Biochemist: The target is a bacterial HicB-like antitoxin of toxin-antitoxin system domain-containing protein: MHRYELIVFWSAEDAVFVVRVPELLGCMAHGSTPVEAVESAQTAIDLWLEAARAAGMAIPPAAGRPNVDFPELTAGSPATRS

The starting antibody Fv has heavy (HC) and light (LC) chains, each numbered sequentially: VH: QVQLQESGPGLVKPSETLSLTCTVSGFSVDDADNHWVRQAPGKGLEWLGVILFTGLPIYNTPFTSRLTISVDTSKNQFSLKLSSVTAADTAVYYCARNDGVTIAHWGQGTLVTVSS VL: EIVLTQSPDFQSVTPKEKVTITCRASQSIGKSLHWYQQKPDQSPKLLIKHASKLVSGIPSRFSGSGSGTDFTLTINSLEAEDAATYYCQQDYTYPYTFGQGTKLEIK

Backbone model:
């Protein structure tokens, strides 16, 4: 199971859910439900990584994100490091 | 609007390398994913591979050892090279491009014949 | 690899009839199924994306339905210009695959 960040959103243009994997540039999947899109993203990640290794590219690490690193979680906090 | 145009030799000898270029107009080649698809005479469509907007190619499994897809952003082009061709590689070759997440824009196609 | 099987391979049809073409996927692909029309000596043209979304500029007589493994393209009142070969295509996972095609001719 991969630990890369997934951004799941509704594409109004395509009328489907899209998953982007920002740490893996260009990696994308889609589906008619968020669950289907995320399931497809696991396969898309596997194939992206396979292609990147074949091309001799460095594999980006899955960085992870602290729970307080979201703007809506920190909007009222004076402790943000800006 | 986006337009795609294939170019390259129409005749290639067996065992040599088939080389085609797709020129993209109206948008940058690196604003979307771009694909190669071929169609043998009288047969159906076969997806060969994609080059992601970031320059990473992903190939259909039977072609991984023979196929190279690359991009030249300075010329707004992406290209196909298929090595060690045989008569089975005779086909119309299409370049194609995503609109959003779906292949939507196609070149007019170019026939490549592999013959002695 | 996901195999797409179309039915029928060939159909001879009369104008103004309703035409139904099916596409069956070898595994569930949700709605990641698209339909293309190809006229002789022309490139494919996208008609329907994501199983059922009609592409802008495509006549409303075309519609698509289905989800999972079973998909249908419908032409509700066939016109002479609709004589072509129709392909389904999946992009649920790499490699992308096409169905074998369904050729429609006008009687």
């Amino acid at each position: 199971m991969h630990r890369y960040e997934l951004i799941v959103f509704w594409s109004a243009e395509d009328a489907v859910f899209v998953v982007r994997v920002p740490e893996l540039l260009g990696c994308m999947a889609h589906g008619s439900t968020p669950v289907e899109a995320v399931e497809s993203a696991q396969t898309a990640i596997d194939l992206w990584l396979e292609a990147a290794r074949a091309a001799g590219m460095a594999i980006p690490p899955a960085a992870g994100r602290p729970n307080v690193d979201f703007p809506e979680l920190t909007a009222g906090s004076p402790a943000t490091r800006s | 609007q986006v337009q795609l145009q294939e170019s390259g030799p129409g005749l290639v000898k067996p065992s040599e390398t088939l080389s085609l270029t797709c020129t993209v107009s109206g948008f940058s080649v690196d604003d979307a994913d771009n694909h190669w698809v071929r169609q043998a005479p009288g047969k159906g469509l076969e997806w060969l591979g994609v080059i992601l907007f970031t320059g990473l190619p992903i190939y259909n499994t039977p072609f991984t050892s023979r196929l190279t897809i690359s991009v030249d952003t300075s010329k707004n082009q992406f290209s196909l090279k298929l090595s060690s061709v045989t008569a089975a590689d005779t086909a119309v070759y299409y370049c194609a491009r995503n609109d959003g997440v779906t292949i939507a824009h196609w070149g007019q196609g170019t026939l490549v014949t592999v013959s002695s | 690899e996901i195999v797409l099987t179309q039915s029928p391979d060939f159909q001879s049809v009369t104008p103004k009839e309703k035409v139904t073409i099916t596409c069956r996927a070898s595994q569930s692909i949700g709605k990641s199924l698209h339909w293309y029309q190809q006229k002789p000596d022309q490139s494919p043209k996208l008609l329907i994306k994501h199983a059922s979304k009609l592409v802008s500029g495509i006549p409303s007589r075309f519609s698509g339905s289905g989800s999972g493994t079973d998909f249908t393209l419908t032409i509700n009142s066939l016109e002479a210009e609709d004589a072509a070969t129709y392909y389904c295509q999946q992009d649920y996972t790499y490699p992308y695959t096409f169905g074998q095609g369904t050729k429609l001719e006008i009687k």

All the complexes are modelled, and the binding outcomes are predicted from them rather than measured.

What's the verdict on LC p.Asp91Glu?

Structural biologist: LC Asp91, in CDR-L3, hydrogen-bonds to target His30. The edit is unfavourable, with weaker predicted binding. The mutant cannot be placed reliably, so I can only suggest that the extra methylene spoils that bond's geometry.

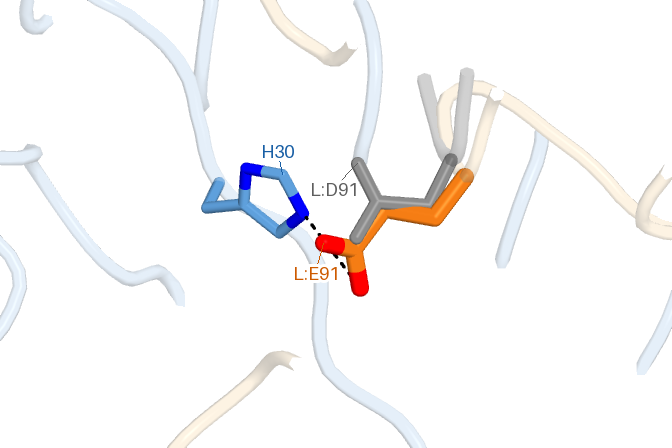
LC p.Asp91Glu beside target His30, with the old side chain gray, the new one orange and the target blue. Only one of the repeated predictions is pictured each time, with dashes for its possible hydrogen bonds; the discussion ignores those that don't recur across predictions.

Biochemist: Is LC p.Tyr92Trp predicted to bind more poorly than the baseline, as my colleague thinks, or not?

Structural biologist: LC Tyr92 rests against target Ser40 and makes a backbone hydrogen bond to it. The mutant is predicted to bind more strongly and becomes the baseline. Tryptophan keeps both contacts and adds target Glu36, probably because its larger ring covers more of that helix.

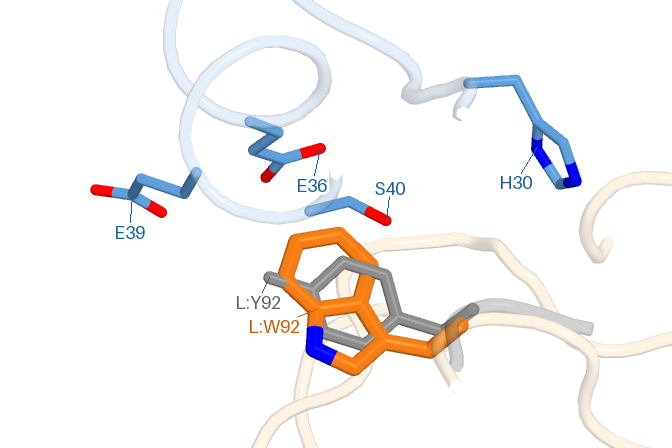
LC p.Tyr92Trp with target His30, Glu36, Glu39 and Ser40.

Biochemist: Tell me whether HC p.Leu56Ile leaves predicted binding better or worse.

Structural biologist: HC Leu56, in CDR-H2, lies against a helical patch of target Trp48, Ala51 and Ala52. Predicted binding is far worse. There is no trustworthy pose to inspect, but branching closer to the backbone may fit this hydrophobic surface poorly.

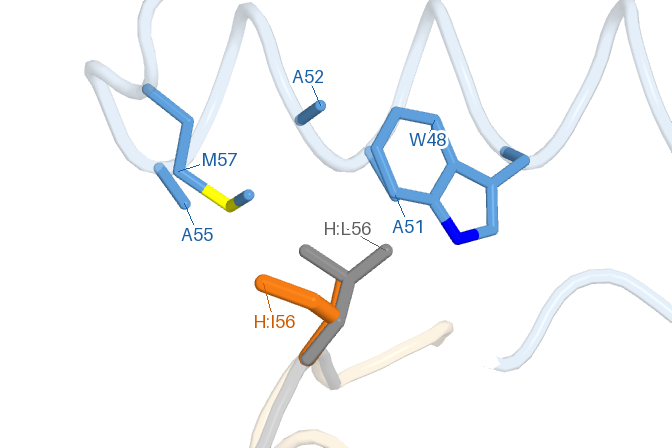
HC p.Leu56Ile laid onto the baseline's pose, with target Trp48, Ala51, Ala52, Ala55 and Met57.

Biochemist: Is the LC p.Ser32Thr mutant expected to be worse at binding than the baseline?

Structural biologist: LC Ser32, in CDR-L1, only grazes target His30. Yes, it is predicted to be much worse. Threonine presses against His30, and LC His50 gains a hydrogen bond to the target's Asp14 backbone. These contacts don't explain the loss, though the added methyl might crowd His30.

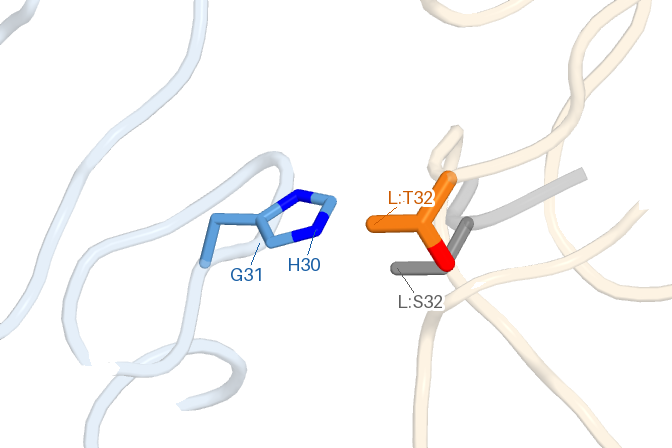
LC p.Ser32Thr with target His30 and Gly31.

Biochemist: Is LC p.Lys53Trp a predicted gain-of-affinity edit?

Structural biologist: LC Lys53, in CDR-L2, just brushes target Ala15 in this baseline. No, predicted affinity falls sharply. Tryptophan makes fuller contact with Ala15, but a bulky aromatic ring may be ill suited to the edge of the target's acidic Glu13–Asp14 loop.

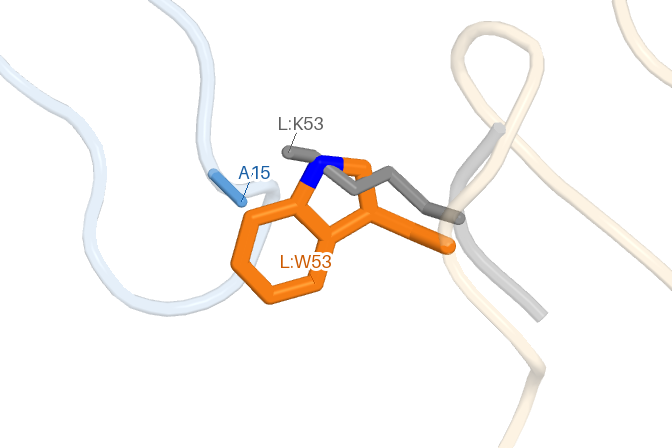
LC p.Lys53Trp with target Ala15.

Biochemist: What's the verdict on HC p.Asp99Lys?

Structural biologist: HC Asp99, in CDR-H3, holds its negative charge close to target Glu13. The edit is favourable: predicted binding improves, and this becomes the baseline. Lysine forms a salt bridge with Glu13, while framework residue LC Lys49 gains a hydrogen bond to that glutamate's backbone. Turning repulsion into attraction is the likely benefit.

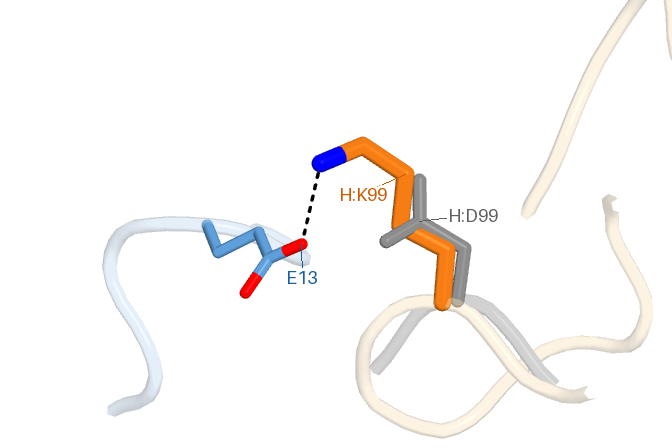
HC p.Asp99Lys with target Glu13.

Biochemist: Does HC p.Gly100Asp weaken predicted binding, as my colleague thinks, or not? I would value your opinion.

Structural biologist: HC Gly100 has only glancing contact with target Glu13 and Asp14. The prediction agrees with your colleague. Aspartate puts a negative charge near both, and HC Val101 loses its backbone hydrogen bond to Asp14. Those costs seem to outweigh gains elsewhere, including a salt bridge from LC Lys49 to Glu13.

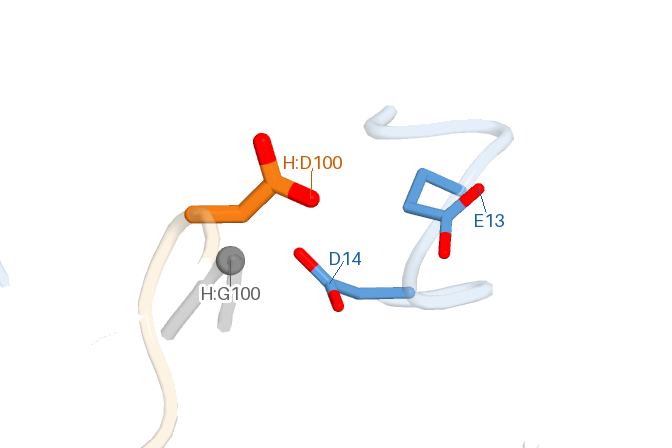
HC p.Gly100Asp with target Glu13 and Asp14.

Biochemist: Tell me whether LC p.Lys53Gln is expected to bind better or worse than the baseline.

Structural biologist: In the current baseline, LC Lys53 hydrogen-bonds to the target's Glu13 backbone and leans on Ala15. Predicted binding is better, so the edit carries forward. Glutamine bonds to the Ala15 backbone instead, and LC Trp92 picks up target Glu39. Meanwhile, LC Lys49 loses its bond to Glu13, and LC His50 its packing against target Asp14. A slim, neutral amide may simply match this stretch of backbone better.

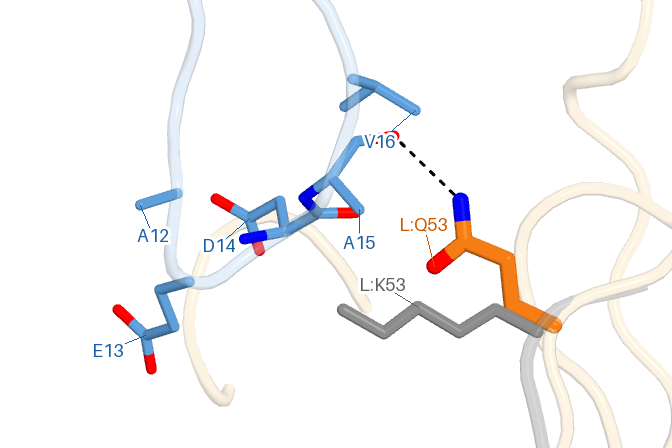
LC p.Lys53Gln with target Ala12, Glu13, Asp14, Ala15 and Val16.

Biochemist: Is the HC p.Gly100Thr mutant predicted to be a worse binder than that baseline?

Structural biologist: HC Gly100 still only skims target Glu13 and Asp14. Yes, computed binding is worse. Threonine contacts Glu13 and hydrogen-bonds to Asp14, which also gains bonds from LC Lys49 and LC Gln53. Yet HC Val101 again loses its backbone hydrogen bond, suggesting that glycine permits a loop shape that both replacements disturb.

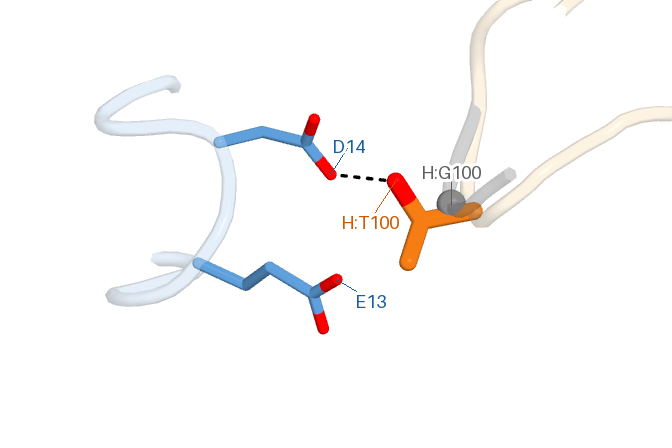
HC p.Gly100Thr with target Glu13 and Asp14.

Biochemist: Does HC p.Val101Ala bring a gain in computed affinity?

Structural biologist: Besides its backbone bond to target Asp14, HC Val101 nestles against Asp14, Met28 and His30. No, predicted affinity drops steeply. The modelled pose is too uncertain to read, but removing two methyl groups probably leaves a gap over the target's strands.

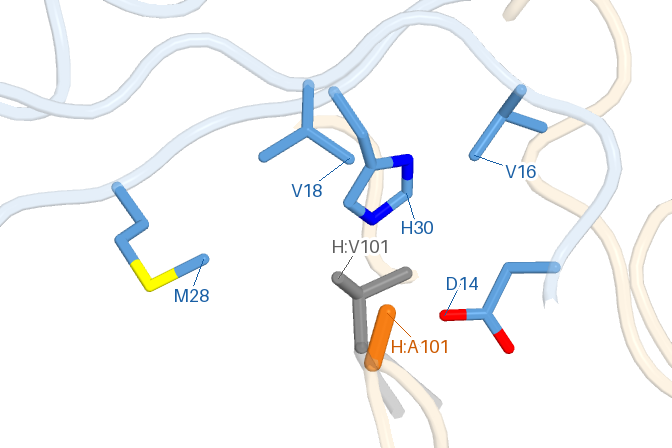
HC p.Val101Ala with target Asp14, Val16, Val18, Met28 and His30.

Biochemist: What's the verdict on LC p.Trp92Lys?

Structural biologist: LC Trp92 covers target Glu36, Glu39 and Ser40, with a backbone hydrogen bond to the serine. The edit is neutral: predicted binding is about the same, and tryptophan stays. Lysine hydrogen-bonds to Ser40 but loses the packing. Attraction to the nearby glutamates may compensate, although no salt bridge appears.

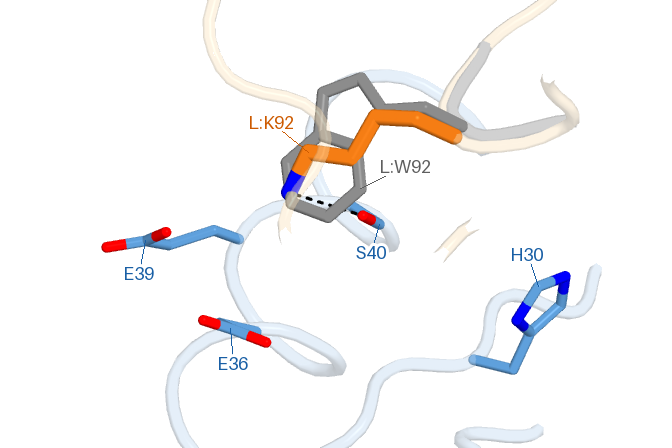
LC p.Trp92Lys with target His30, Glu36, Glu39 and Ser40.

Biochemist: Would you agree or disagree with my colleague that LC p.His50Asn is predicted to bind more poorly than the baseline?

Structural biologist: LC His50, in CDR-L2, sits against target Val16. I would agree, since predicted binding is weaker. Asparagine keeps that contact and adds a hydrogen bond to the target's Asp14 backbone, so the contacts leave the decline unexplained. Perhaps the ring fills the space better.

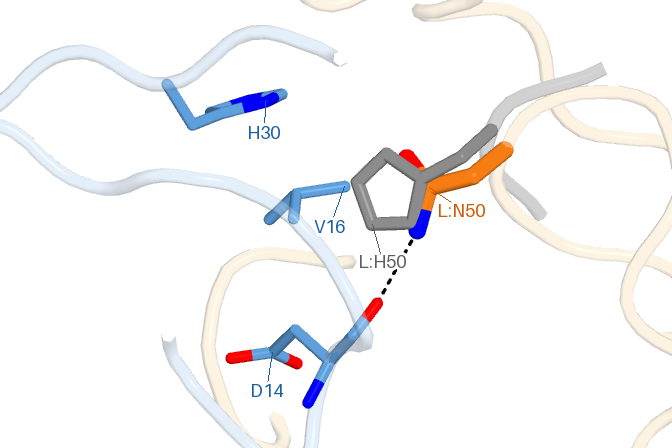
LC p.His50Asn with target Asp14, Val16 and His30.

Biochemist: Tell me whether HC p.Val101Gln leaves modelled binding better or worse.

Structural biologist: HC Val101, as before, touches target Asp14, Met28 and His30. Neither; predicted binding looks about equal, so valine stays. Glutamine keeps the backbone bond and the contacts with Asp14 and His30, trades Met28 for target Val18, and hydrogen-bonds to His30. Taken with alanine, this suggests that filling the site matters more than being strictly hydrophobic.

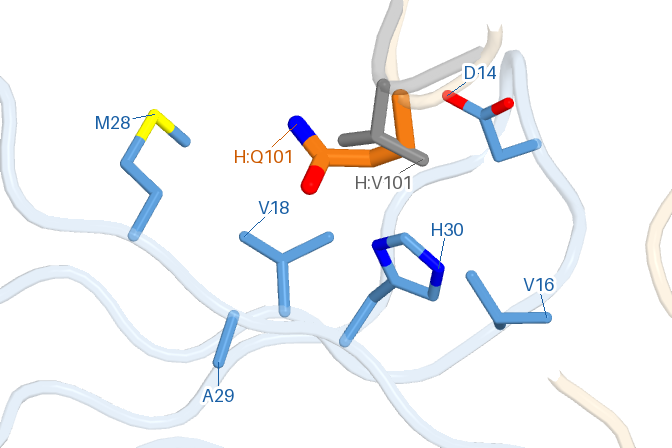
HC p.Val101Gln with target Asp14, Val16, Val18, Met28, Ala29 and His30.

Biochemist: Is the LC p.Asp91Lys mutant expected to be worse at binding than the baseline?

Structural biologist: LC Asp91 still hydrogen-bonds to target His30. Yes, it is predicted to be worse. Lysine hardly meets His30, which bonds to LC Ser32 instead. Although LC Lys49 gains bonds to the acidic loop, HC Val101 loses target Met28, and LC Trp92 loses target Glu39 and the backbone bond to Ser40. With glutamate also unfavourable, the site seems to prefer a short hydrogen-bond acceptor.

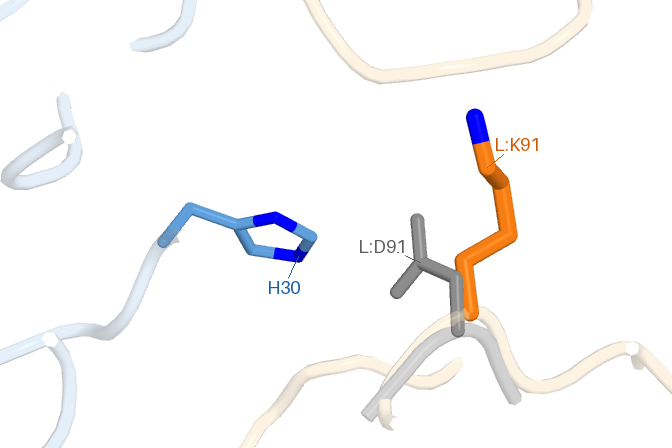
LC p.Asp91Lys with target His30.

Biochemist: Is LC p.Trp92Thr a predicted gain-of-affinity edit?

Structural biologist: LC Trp92 spans target Glu36, Glu39 and Ser40. No, the edit reduces predicted affinity. Threonine hydrogen-bonds to Ser40 and loses the packing, as lysine does, but has no positive charge that might offset the loss.

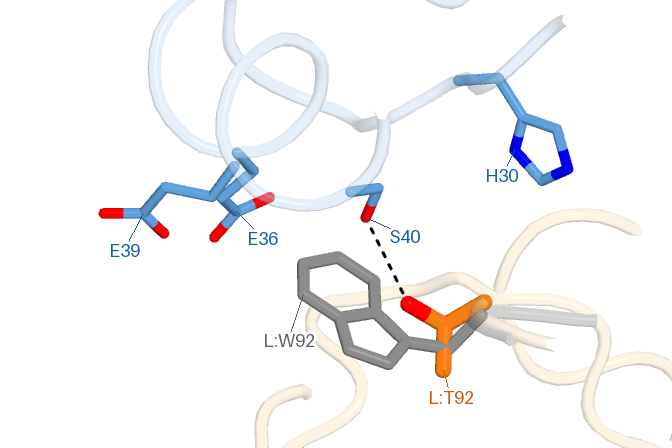
LC p.Trp92Thr with target His30, Glu36, Glu39 and Ser40.

Biochemist: Which design comes out best overall?

Structural biologist: The one carrying HC p.Asp99Lys and LC p.Lys53Gln/p.Tyr92Trp. It is predicted to bind far better than the start, and its interface is modelled with confidence. Its sequence is: VH: QVQLQESGPGLVKPSETLSLTCTVSGFSVDDADNHWVRQAPGKGLEWLGVILFTGLPIYNTPFTSRLTISVDTSKNQFSLKLSSVTAADTAVYYCARNKGVTIAHWGQGTLVTVSS VL: EIVLTQSPDFQSVTPKEKVTITCRASQSIGKSLHWYQQKPDQSPKLLIKHASQLVSGIPSRFSGSGSGTDFTLTINSLEAEDAATYYCQQDWTYPYTFGQGTKLEIK

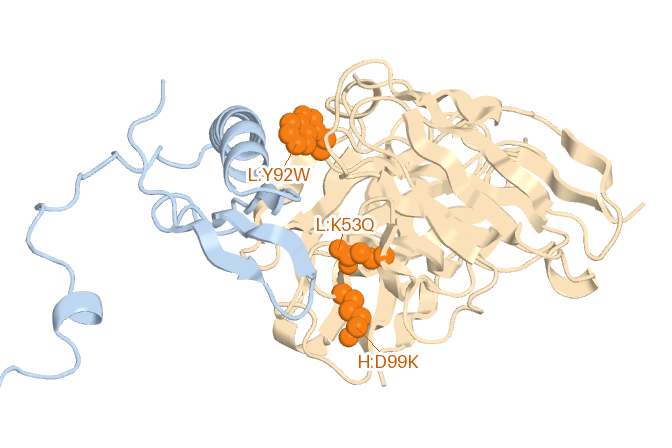
The whole final complex, with the target pale blue, the binder pale orange and side chains that differ from the start as orange spheres.

Biochemist: So what does this target want from a binder?

Structural biologist: Around target His30, the predictions favour a close fit: a short aspartate at LC 91, a small serine at LC 32, and enough bulk at HC 101, whether valine or glutamine. Along target Glu13 to Val16, they favour a positive charge at HC 99, glycine at HC 100, glutamine's amide at LC 53 and histidine's ring at LC 50.

On the target's helical surface, they favour leucine at HC 56 against Trp48, Ala51 and Ala52, and tryptophan at LC 92 over Glu36, Glu39 and Ser40, with lysine a comparable alternative. HC Leu52, Phe53 and Thr54 meet the target's Leu25–Gly26 loop, while LC Lys31 and Tyr94 touch target Ser32 and Leu47 respectively, but these positions are untested.

The predictions argue against acidic residues at HC 99 or 100, a bulky aromatic at LC 53, longer side chains at LC 91 and threonine at LC 92. Conservative-looking edits deserve caution too: isoleucine at HC 56, threonine at LC 32 and alanine at HC 101 each carry a large predicted cost.